Student: The target is the B5 domain of the phenylalanine--tRNA ligase beta subunit from Thiobacillus denitrificans.

Target sequence: PRREPIELRLSRLRRVAGVELGADQVIRDLAALGCVVEQADERLVVTPPSFRFDLAIEEDLIEEAVRLFGYDRIPA

Starting minibinder: SREEAAERVIEEALRDPELRRIVDEWIRLYVELYRGVSSFAEVIAIKRRARRRAMELLEELKRRRGLRDPDFLRFVLLRALRRFMREVDEQ

The predicted pose of the binder on its target:
């Protein structure tokens, strides 16, 4: 199964989340979900597992990154 | 191929006025998400509304075309979304 990669801009992730999320932590978390993750400068090129149809766009990856970081740690 | 089959379903959906209306609202929500929001709460709220429209579209496709494979139907939606977002990006 081959999925098109999704680009995740680290600057947008930080802006939307309202907190600093370290690139290494985000990479580890997405890899733990089964994603293949490569870093290119300030963006991650993320290939989700074929069964994760719910991971289609950058905002889906932002949601997963925030979920794994902890919703209670995000500014209201 | 699976890609060609998905494209045919998308094209046929765009020709049906009822399905086109659902698709238009679904894409409008994703355009809003892509261009307009920078808070996590807004991202989540808009994604919830978009998922409701996606589910409505899936149910109509199942009813009208007899398509019963949920993975194929989700693949169709994924391809449609990526196609439309690419077009928005180019505008």
């Amino acid at each position: 199964p081959r999925r098109e990669p999704i680009e995740l801009r680290l600057s947008r992730l930080r802006r939307v989340a309202g907190v600093e999320l370290g690139a290494d932590q985000v990479i580890r978390d997405l890899a733990a979900l089964g994603c293949v993750v490569e870093q290119a400068d300030e963006r991650l090129v993320v290939t989700p597992p074929s069964f994760r149809f719910d991971l289609a766009i950058e905002e889906d990856l932002i949601e997963e990154a925030v979920r794994l970081f902890g919703y209670d740690r995000i500014p209201a | 191929s699976r890609e060609e089959a998905a494209e045919r379903v998308i094209e046929e959906a765009l020709r049906d006025p009822e399905l086109r209306r659902i698709v238009d609202e679904w894409i409008r929500l994703y355009v809003e998400l892509y261009r307009g929001v920078s808070s996590f709460a807004e991202v989540i709220a808009i994604k919830r509304r978009a998922r409701r429209r996606a589910m409505e579209l899936l149910e109509e496709l199942k009813r009208r075309r007899g398509l019963r494979d949920p993975d194929f139907l989700r693949f169709v939606l994924l391809r449609a979304l990526r196609r439309f977002m690419r077009e928005v990006d180019e505008q």

Tutor: All structures and binding effects here are computed rather than measured, so they may be mistaken.

Student: What does L33Y+R82H do to the binder?

Tutor: Predicted affinity is lower. Originally, binder Leu33 lies against target Glu59 and has a backbone hydrogen bond with Arg12. Binder Arg82 forms a salt bridge with target Glu4 and hydrogen bonds to the backbone of Pro5 and Ala56. The candidate has no reliable placement, but a shorter, mostly neutral histidine would probably miss that bridge. The starting design remains the template.

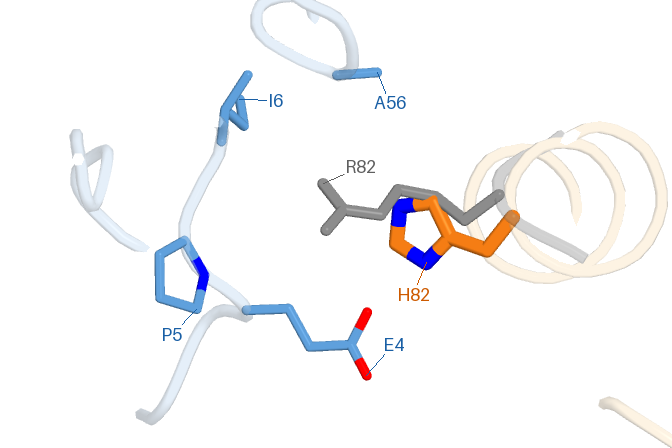
R82H overlaid on the earlier pose near target Glu4, Pro5 and Ala56, with the old side chain gray, the new one orange and target residues blue. The close-ups each come from a single predicted structure, whose polar contacts are dashed; a bond that most other predictions lack is treated as absent in the text.

Student: And V43L+K47M+F75I+R82M?

Tutor: This also has lower predicted affinity. In the template, binder Val43 rests on target Glu59, binder Phe75 grazes target Phe53, and binder Lys47 pairs with target Asp60 and Glu63. The new binding geometry is uncertain, though uncharged methionines can replace neither the salt bridges of Lys47 nor that of Arg82.

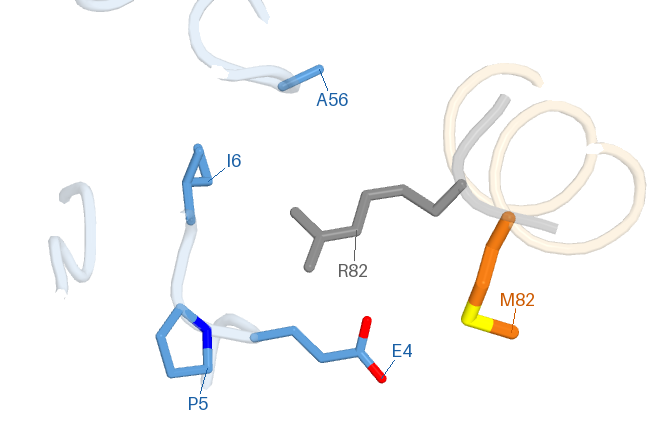
R82M overlaid on the earlier pose beside target Glu4, Pro5 and Ala56.

Student: How does V43I+R74G+L78Y+R82K fare?

Tutor: Predicted affinity is higher, and it becomes the template. Binder Ile43 keeps target Glu59 and reaches Ile62. Binder Tyr78 retains the leucine's contacts with target Arg3 and Ala56, adding a hydrogen bond to Arg3 and contact with Phe53, which binder Gly74 now hardly meets. Binder Lys82 preserves the bridge to target Glu4. Tyrosine plausibly suits this spot by offering both a ring and a polar group, but no mutation is tested alone.

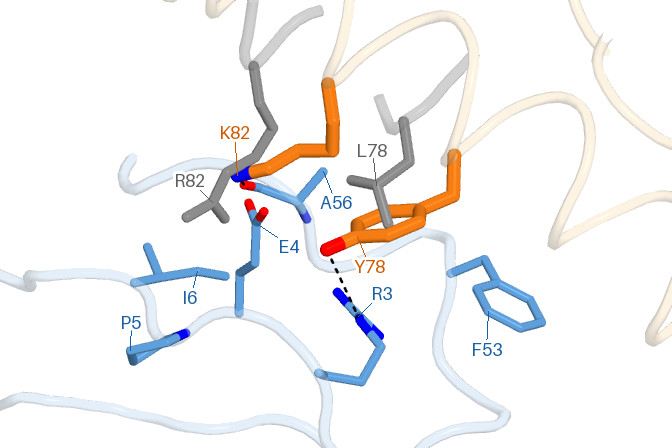
L78Y and R82K among target Arg3, Glu4, Phe53 and Ala56.

Student: What about Y34R+A54R?

Tutor: Predicted affinity comes out higher, so both carry into the template. Binder Arg34 only skims target Glu59, as the tyrosine did, and binder Arg54 brushes target Phe53 where alanine had no lasting contact. Binder Ile43 gains target Val16. These contacts explain little, although added positive charge may complement the target's acidic face.

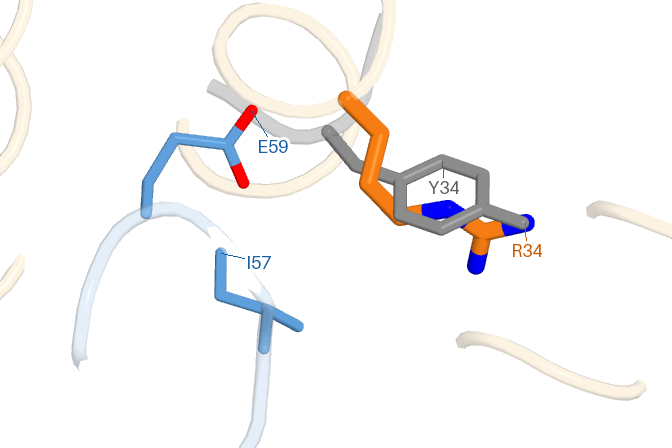
Y34R near target Ile57 and Glu59.

Student: What comes of L33E+S39Q+G74M+F75D?

Tutor: Predicted affinity is much lower, with no dependable docked structure. In the template, binder Leu33 covers target Ile57 and Glu59, and binder Phe75 sits against target Phe53. Acids there would replace nonpolar contacts, and one could repel target Glu59. Binder Ser39 and Gly74 had only marginal contacts.

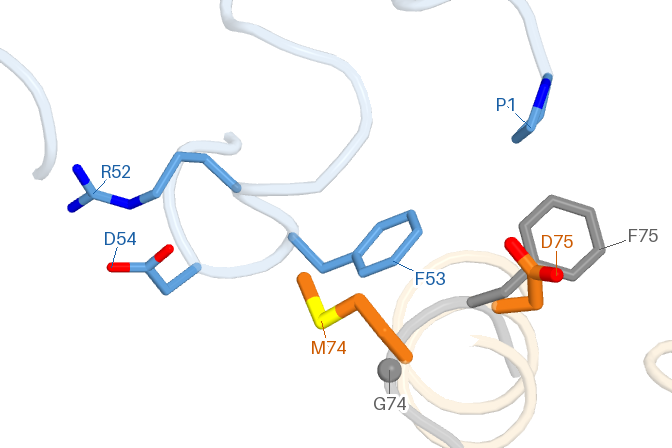
G74M and F75D overlaid on the earlier pose near target Arg52, Phe53 and Asp54.

Student: And L33D+F40Y+Y78R+K82N?

Tutor: Again predicted affinity is far lower, and the placement is unresolved. Binder Phe40 occupies a nonpolar patch of target Val16, Ile62, Val66, Tyr71 and Ile74, where a hydroxyl may be unwelcome. Binder Asp33 would bring negative charge toward target Glu59, binder Arg78 would face target Arg3, and binder Asn82 cannot form a salt bridge with target Glu4. Any of these could contribute.

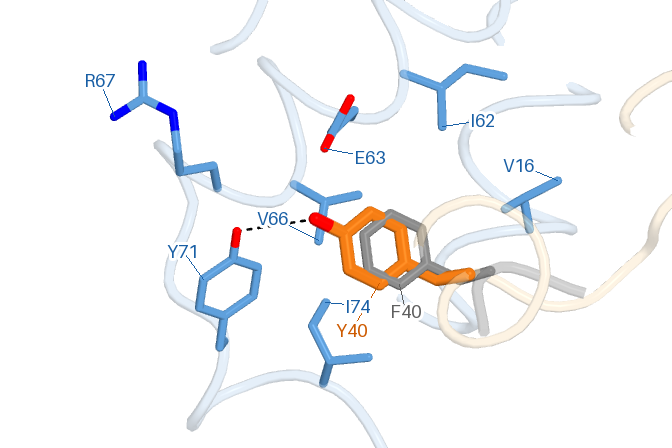
F40Y beside target Val16, Ile62, Val66, Tyr71 and Ile74.

Student: How about F40L+I43V+R51K+D71E?

Tutor: The candidate has lower predicted affinity. Binder Leu40 keeps target Val66 and Ile74 and hydrogen bonds backbone to backbone with Val16, but loses Ile62 and Tyr71. Binder Val43 leaves target Glu59 and scarcely reaches Val16. Binder Lys51 maintains the arginine's bridge to target Glu63, while binder Glu71 makes fuller contact with target Phe53. Shrinking neighboring nonpolar side chains together may leave the patch underfilled.

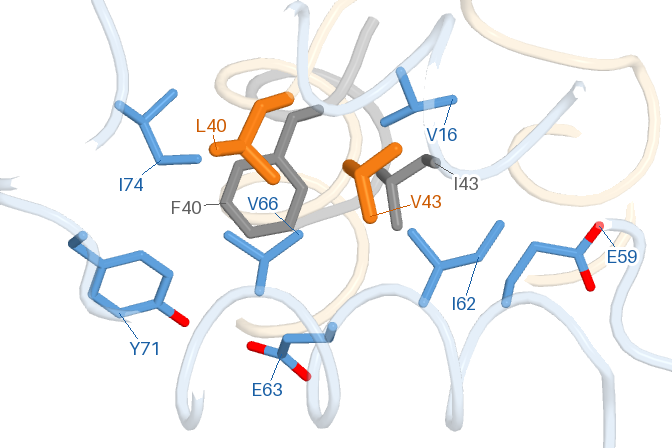
F40L and I43V near target Val16, Glu59, Ile62 and Val66.

Student: What happens with V37L+I43V?

Tutor: Predicted affinity is lower. Binder Val37, in a loop, has a backbone hydrogen bond with target Arg12, which Leu37 loses. Binder Val43 again gives up close contact with target Val16 and Glu59, and binder Lys82 loses its bridge to target Glu4. Both candidates with I43V suggest that isoleucine's extra carbon is useful, though neither isolates it.

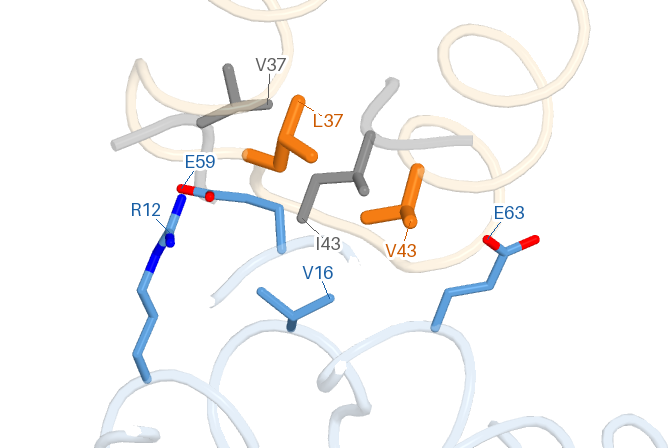
I43V and V37L near target Arg12, Val16 and Glu59.

Student: And V37A+F75L?

Tutor: Predicted affinity is essentially unchanged, and the template stays. Binder Ala37 loses the hydrogen bond with target Arg12, but binder Leu75 still meets target Phe53, and binder Phe40 gains a backbone bond with target Val16. The Arg12 bond seems replaceable, and position 75 may not need an aromatic ring.

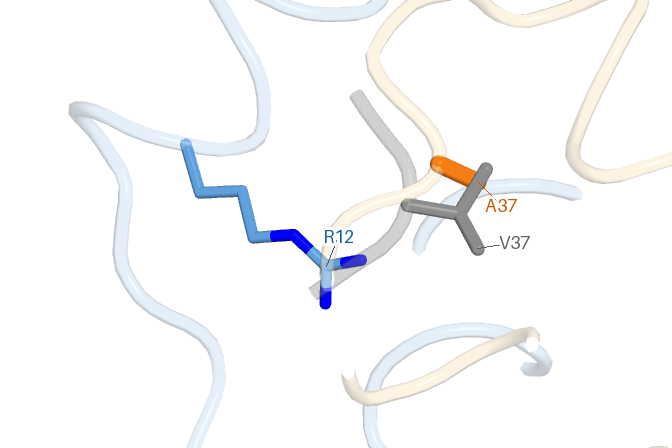
V37A beside target Arg12.

Student: What does F40P+L81I give?

Tutor: It gives lower predicted affinity. Binder Pro40 touches only target Ala17 and Val66, leaving much of the phenylalanine's patch uncovered. Binder Ile81, like the leucine, just grazes target Ala56. Binder Ile43 and Ile44 also lose target Glu59 and Glu63, respectively, so proline may disturb how their helix sits.

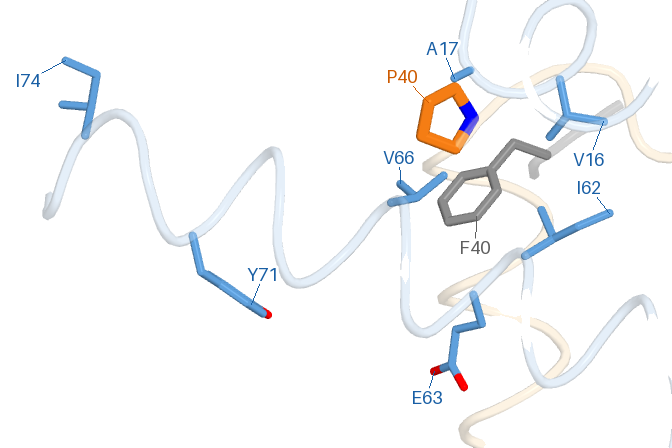
F40P near target Val16, Ala17, Val66 and Tyr71.

Student: How does R2L+K47H+R54L+D71L do?

Tutor: Predicted affinity is far lower, and no trustworthy pose emerges. Binder Arg2, Arg54 and Asp71 only brush the target in the template, whereas binder Lys47 lies along target Glu59 and Glu63 and forms salt bridges with Asp60 and Glu63. Histidine probably lacks the reach and charge for that acidic cluster, making it the main suspect.

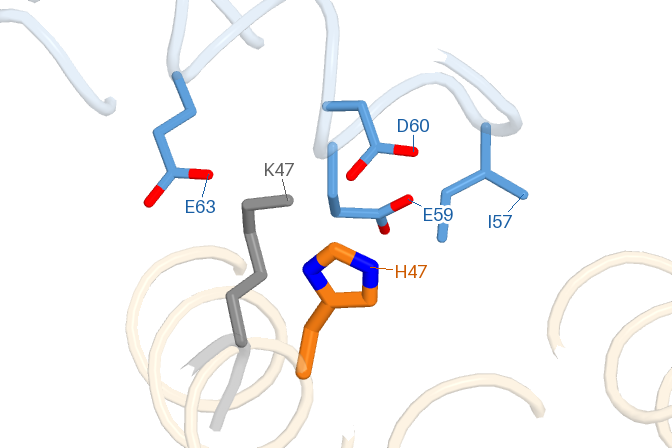
K47H near target Glu59, Asp60 and Glu63.

Student: What about R2E+F40L?

Tutor: Predicted affinity is much higher, making this the template. Binder Arg2 only grazed target Pro1, but binder Glu2 forms a salt bridge with target Arg2. Binder Leu40 rests on target Val16 and Val66, covering less than phenylalanine did. Meanwhile, binder Ile44 moves from target Glu63 to Tyr71, and binder Tyr30 hydrogen bonds to target Asp60. The charge reversal and a reseated interface may both help. F40L earlier accompanied lower predicted affinity, so its partners appear to matter.

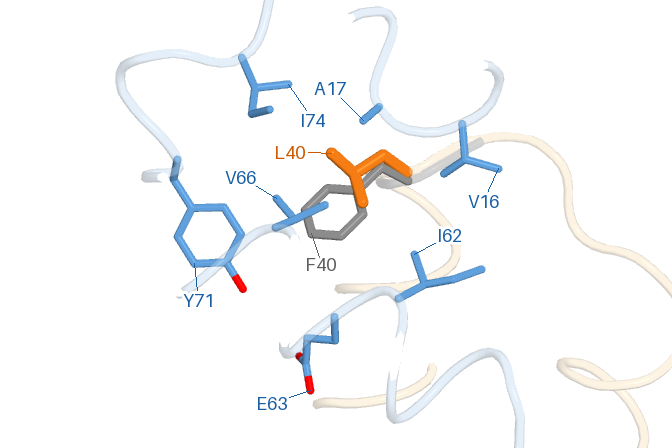
F40L beside target Val16, Ile62, Val66 and Tyr71.

Student: And V37W+G74F+F75I+Y78E?

Tutor: Here predicted affinity is much lower. Binder Glu78 bridges to target Arg3 but loses the tyrosine's contacts with Phe53 and Ala56. Binder Ile75 trades target Arg2 and Phe53 for Pro1, though binder Phe74 now reaches Phe53. Binder Trp37 meets target Arg15 instead of bonding with Arg12, and binder Glu2 loses its bridge. The new contacts apparently cannot replace the old arrangement.

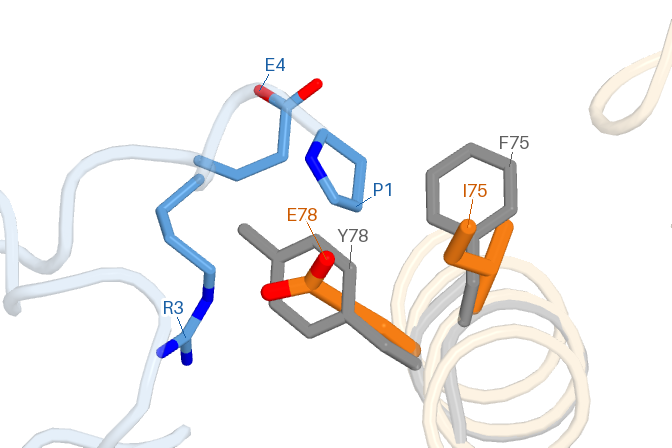
Y78E and F75I near target Pro1, Arg3 and Glu4, with the old binder overlaid on the new pose.

Student: What is the result of E2N+V37L+L40G+K47R?

Tutor: A far lower predicted affinity. Binder Asn2 and Leu37 lose their links to target Arg2 and Arg12, respectively. Binder Gly40 makes a backbone bond with target Val16 but has no side chain to cover the patch. Binder Arg47 keeps the lysine's bridges and adds target Asp54 and Glu64, while approaching the like charge of target Arg52. Extra salt bridges do not seem to offset these losses.

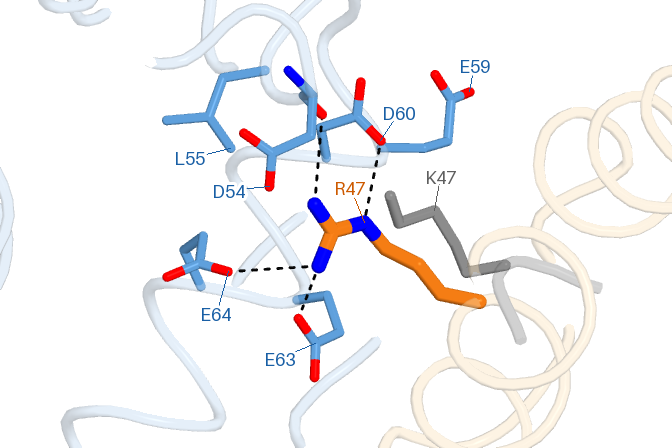
K47R among target Asp54, Asp60, Glu63 and Glu64.

Student: How does I43E+R54H compare?

Tutor: Its predicted affinity is much lower. Binder Glu43 still touches target Val16 but loses Glu59, plausibly because the acids repel. Binder His54 drops the arginine's contact with target Asp54, and the bridge from binder Glu2 disappears. Both mutations make the binder less positive opposite an acidic surface.

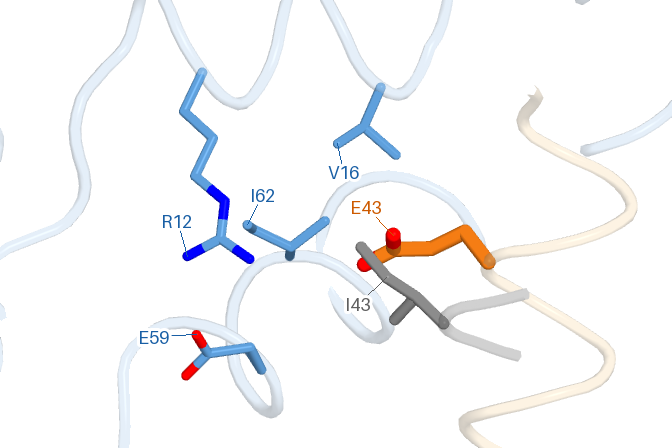
I43E near target Val16, Glu59 and Ile62.

Student: And V37G+I44V?

Tutor: Predicted affinity is lower. Binder Gly37 loses the bond with target Arg12, binder Val44 still meets target Tyr71, and binder Arg54 leaves target Asp54. Since the Ala37 candidate tolerated losing that bond, a more flexible loop or the smaller side chain at 44 may be responsible. The contacts do not settle it.

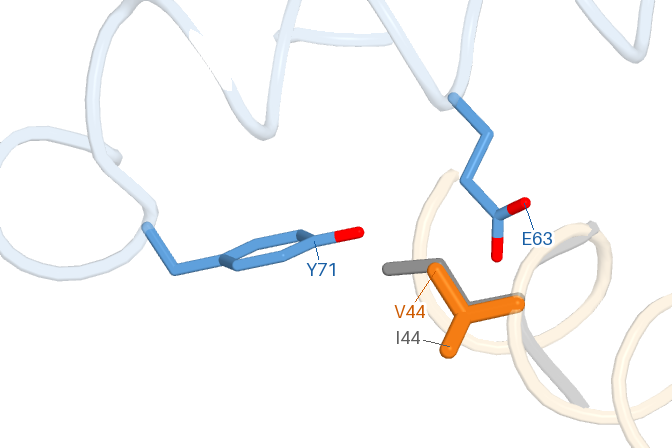
I44V beside target Glu63 and Tyr71.

Student: What about L40F+K82R?

Tutor: This yields lower predicted affinity. Binder Phe40 adds target Ile62, Glu63 and Tyr71 to the leucine's contacts. Binder Arg82 keeps the bridge to target Glu4 and adds hydrogen bonds to the backbone of Pro5 and Ala56. However, binder Tyr30 loses target Asp60, and binder Leu33 loses target Ile57. The larger side chains may gain locally while displacing the neighboring helix.

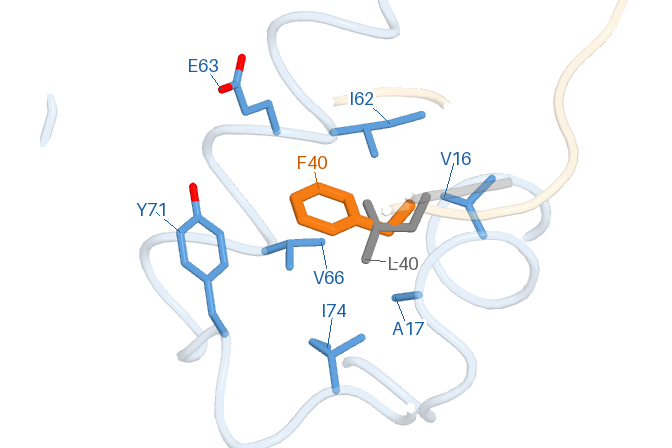
L40F among target Val16, Ile62, Glu63, Val66 and Tyr71.

Student: Which design is best overall?

Tutor: The template made by R2E+F40L, whose predicted affinity is far higher than the starting design's and whose interface is confidently modelled. It carries R2E+Y34R+F40L+V43I+A54R+R74G+L78Y+R82K.

Final sequence: SEEEAAERVIEEALRDPELRRIVDEWIRLYVELRRGVSSLAEIIAIKRRARRRRMELLEELKRRRGLRDPDFLGFVLYRALKRFMREVDEQ

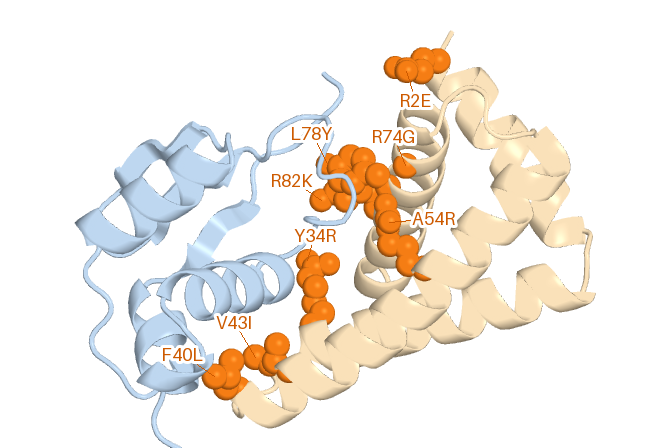
The final complex, with the target pale blue, the binder pale orange and side chains that differ from the start as orange spheres.

Student: So what does this target want from a binder?

Tutor: The predictions favor nonpolar side chains at binder 40, 43 and 44, covering target Val16, Val66 and Tyr71, with leucine at 40 and isoleucine at the others in the best combination. Binder Leu33 and Tyr30 cover target Ile57, with the tyrosine also bonding to Asp60. Around target Phe53, they favor tyrosine at binder 78 and a nonpolar residue at 75.

They also favor complementary charges: binder Lys47 and Arg51 at the target's Asp60 and Glu63 cluster, binder Lys82 at target Glu4, and binder Glu2 and Asp71 at target Arg2.

The things to avoid, inferred from combined mutations, are acids at binder 33, 43, 75 or 78, glycine or proline at 40, valine at 43, and loss of positive charge at 47 or 82. A larger side chain is not automatically better, since what it gains locally may cost contacts elsewhere.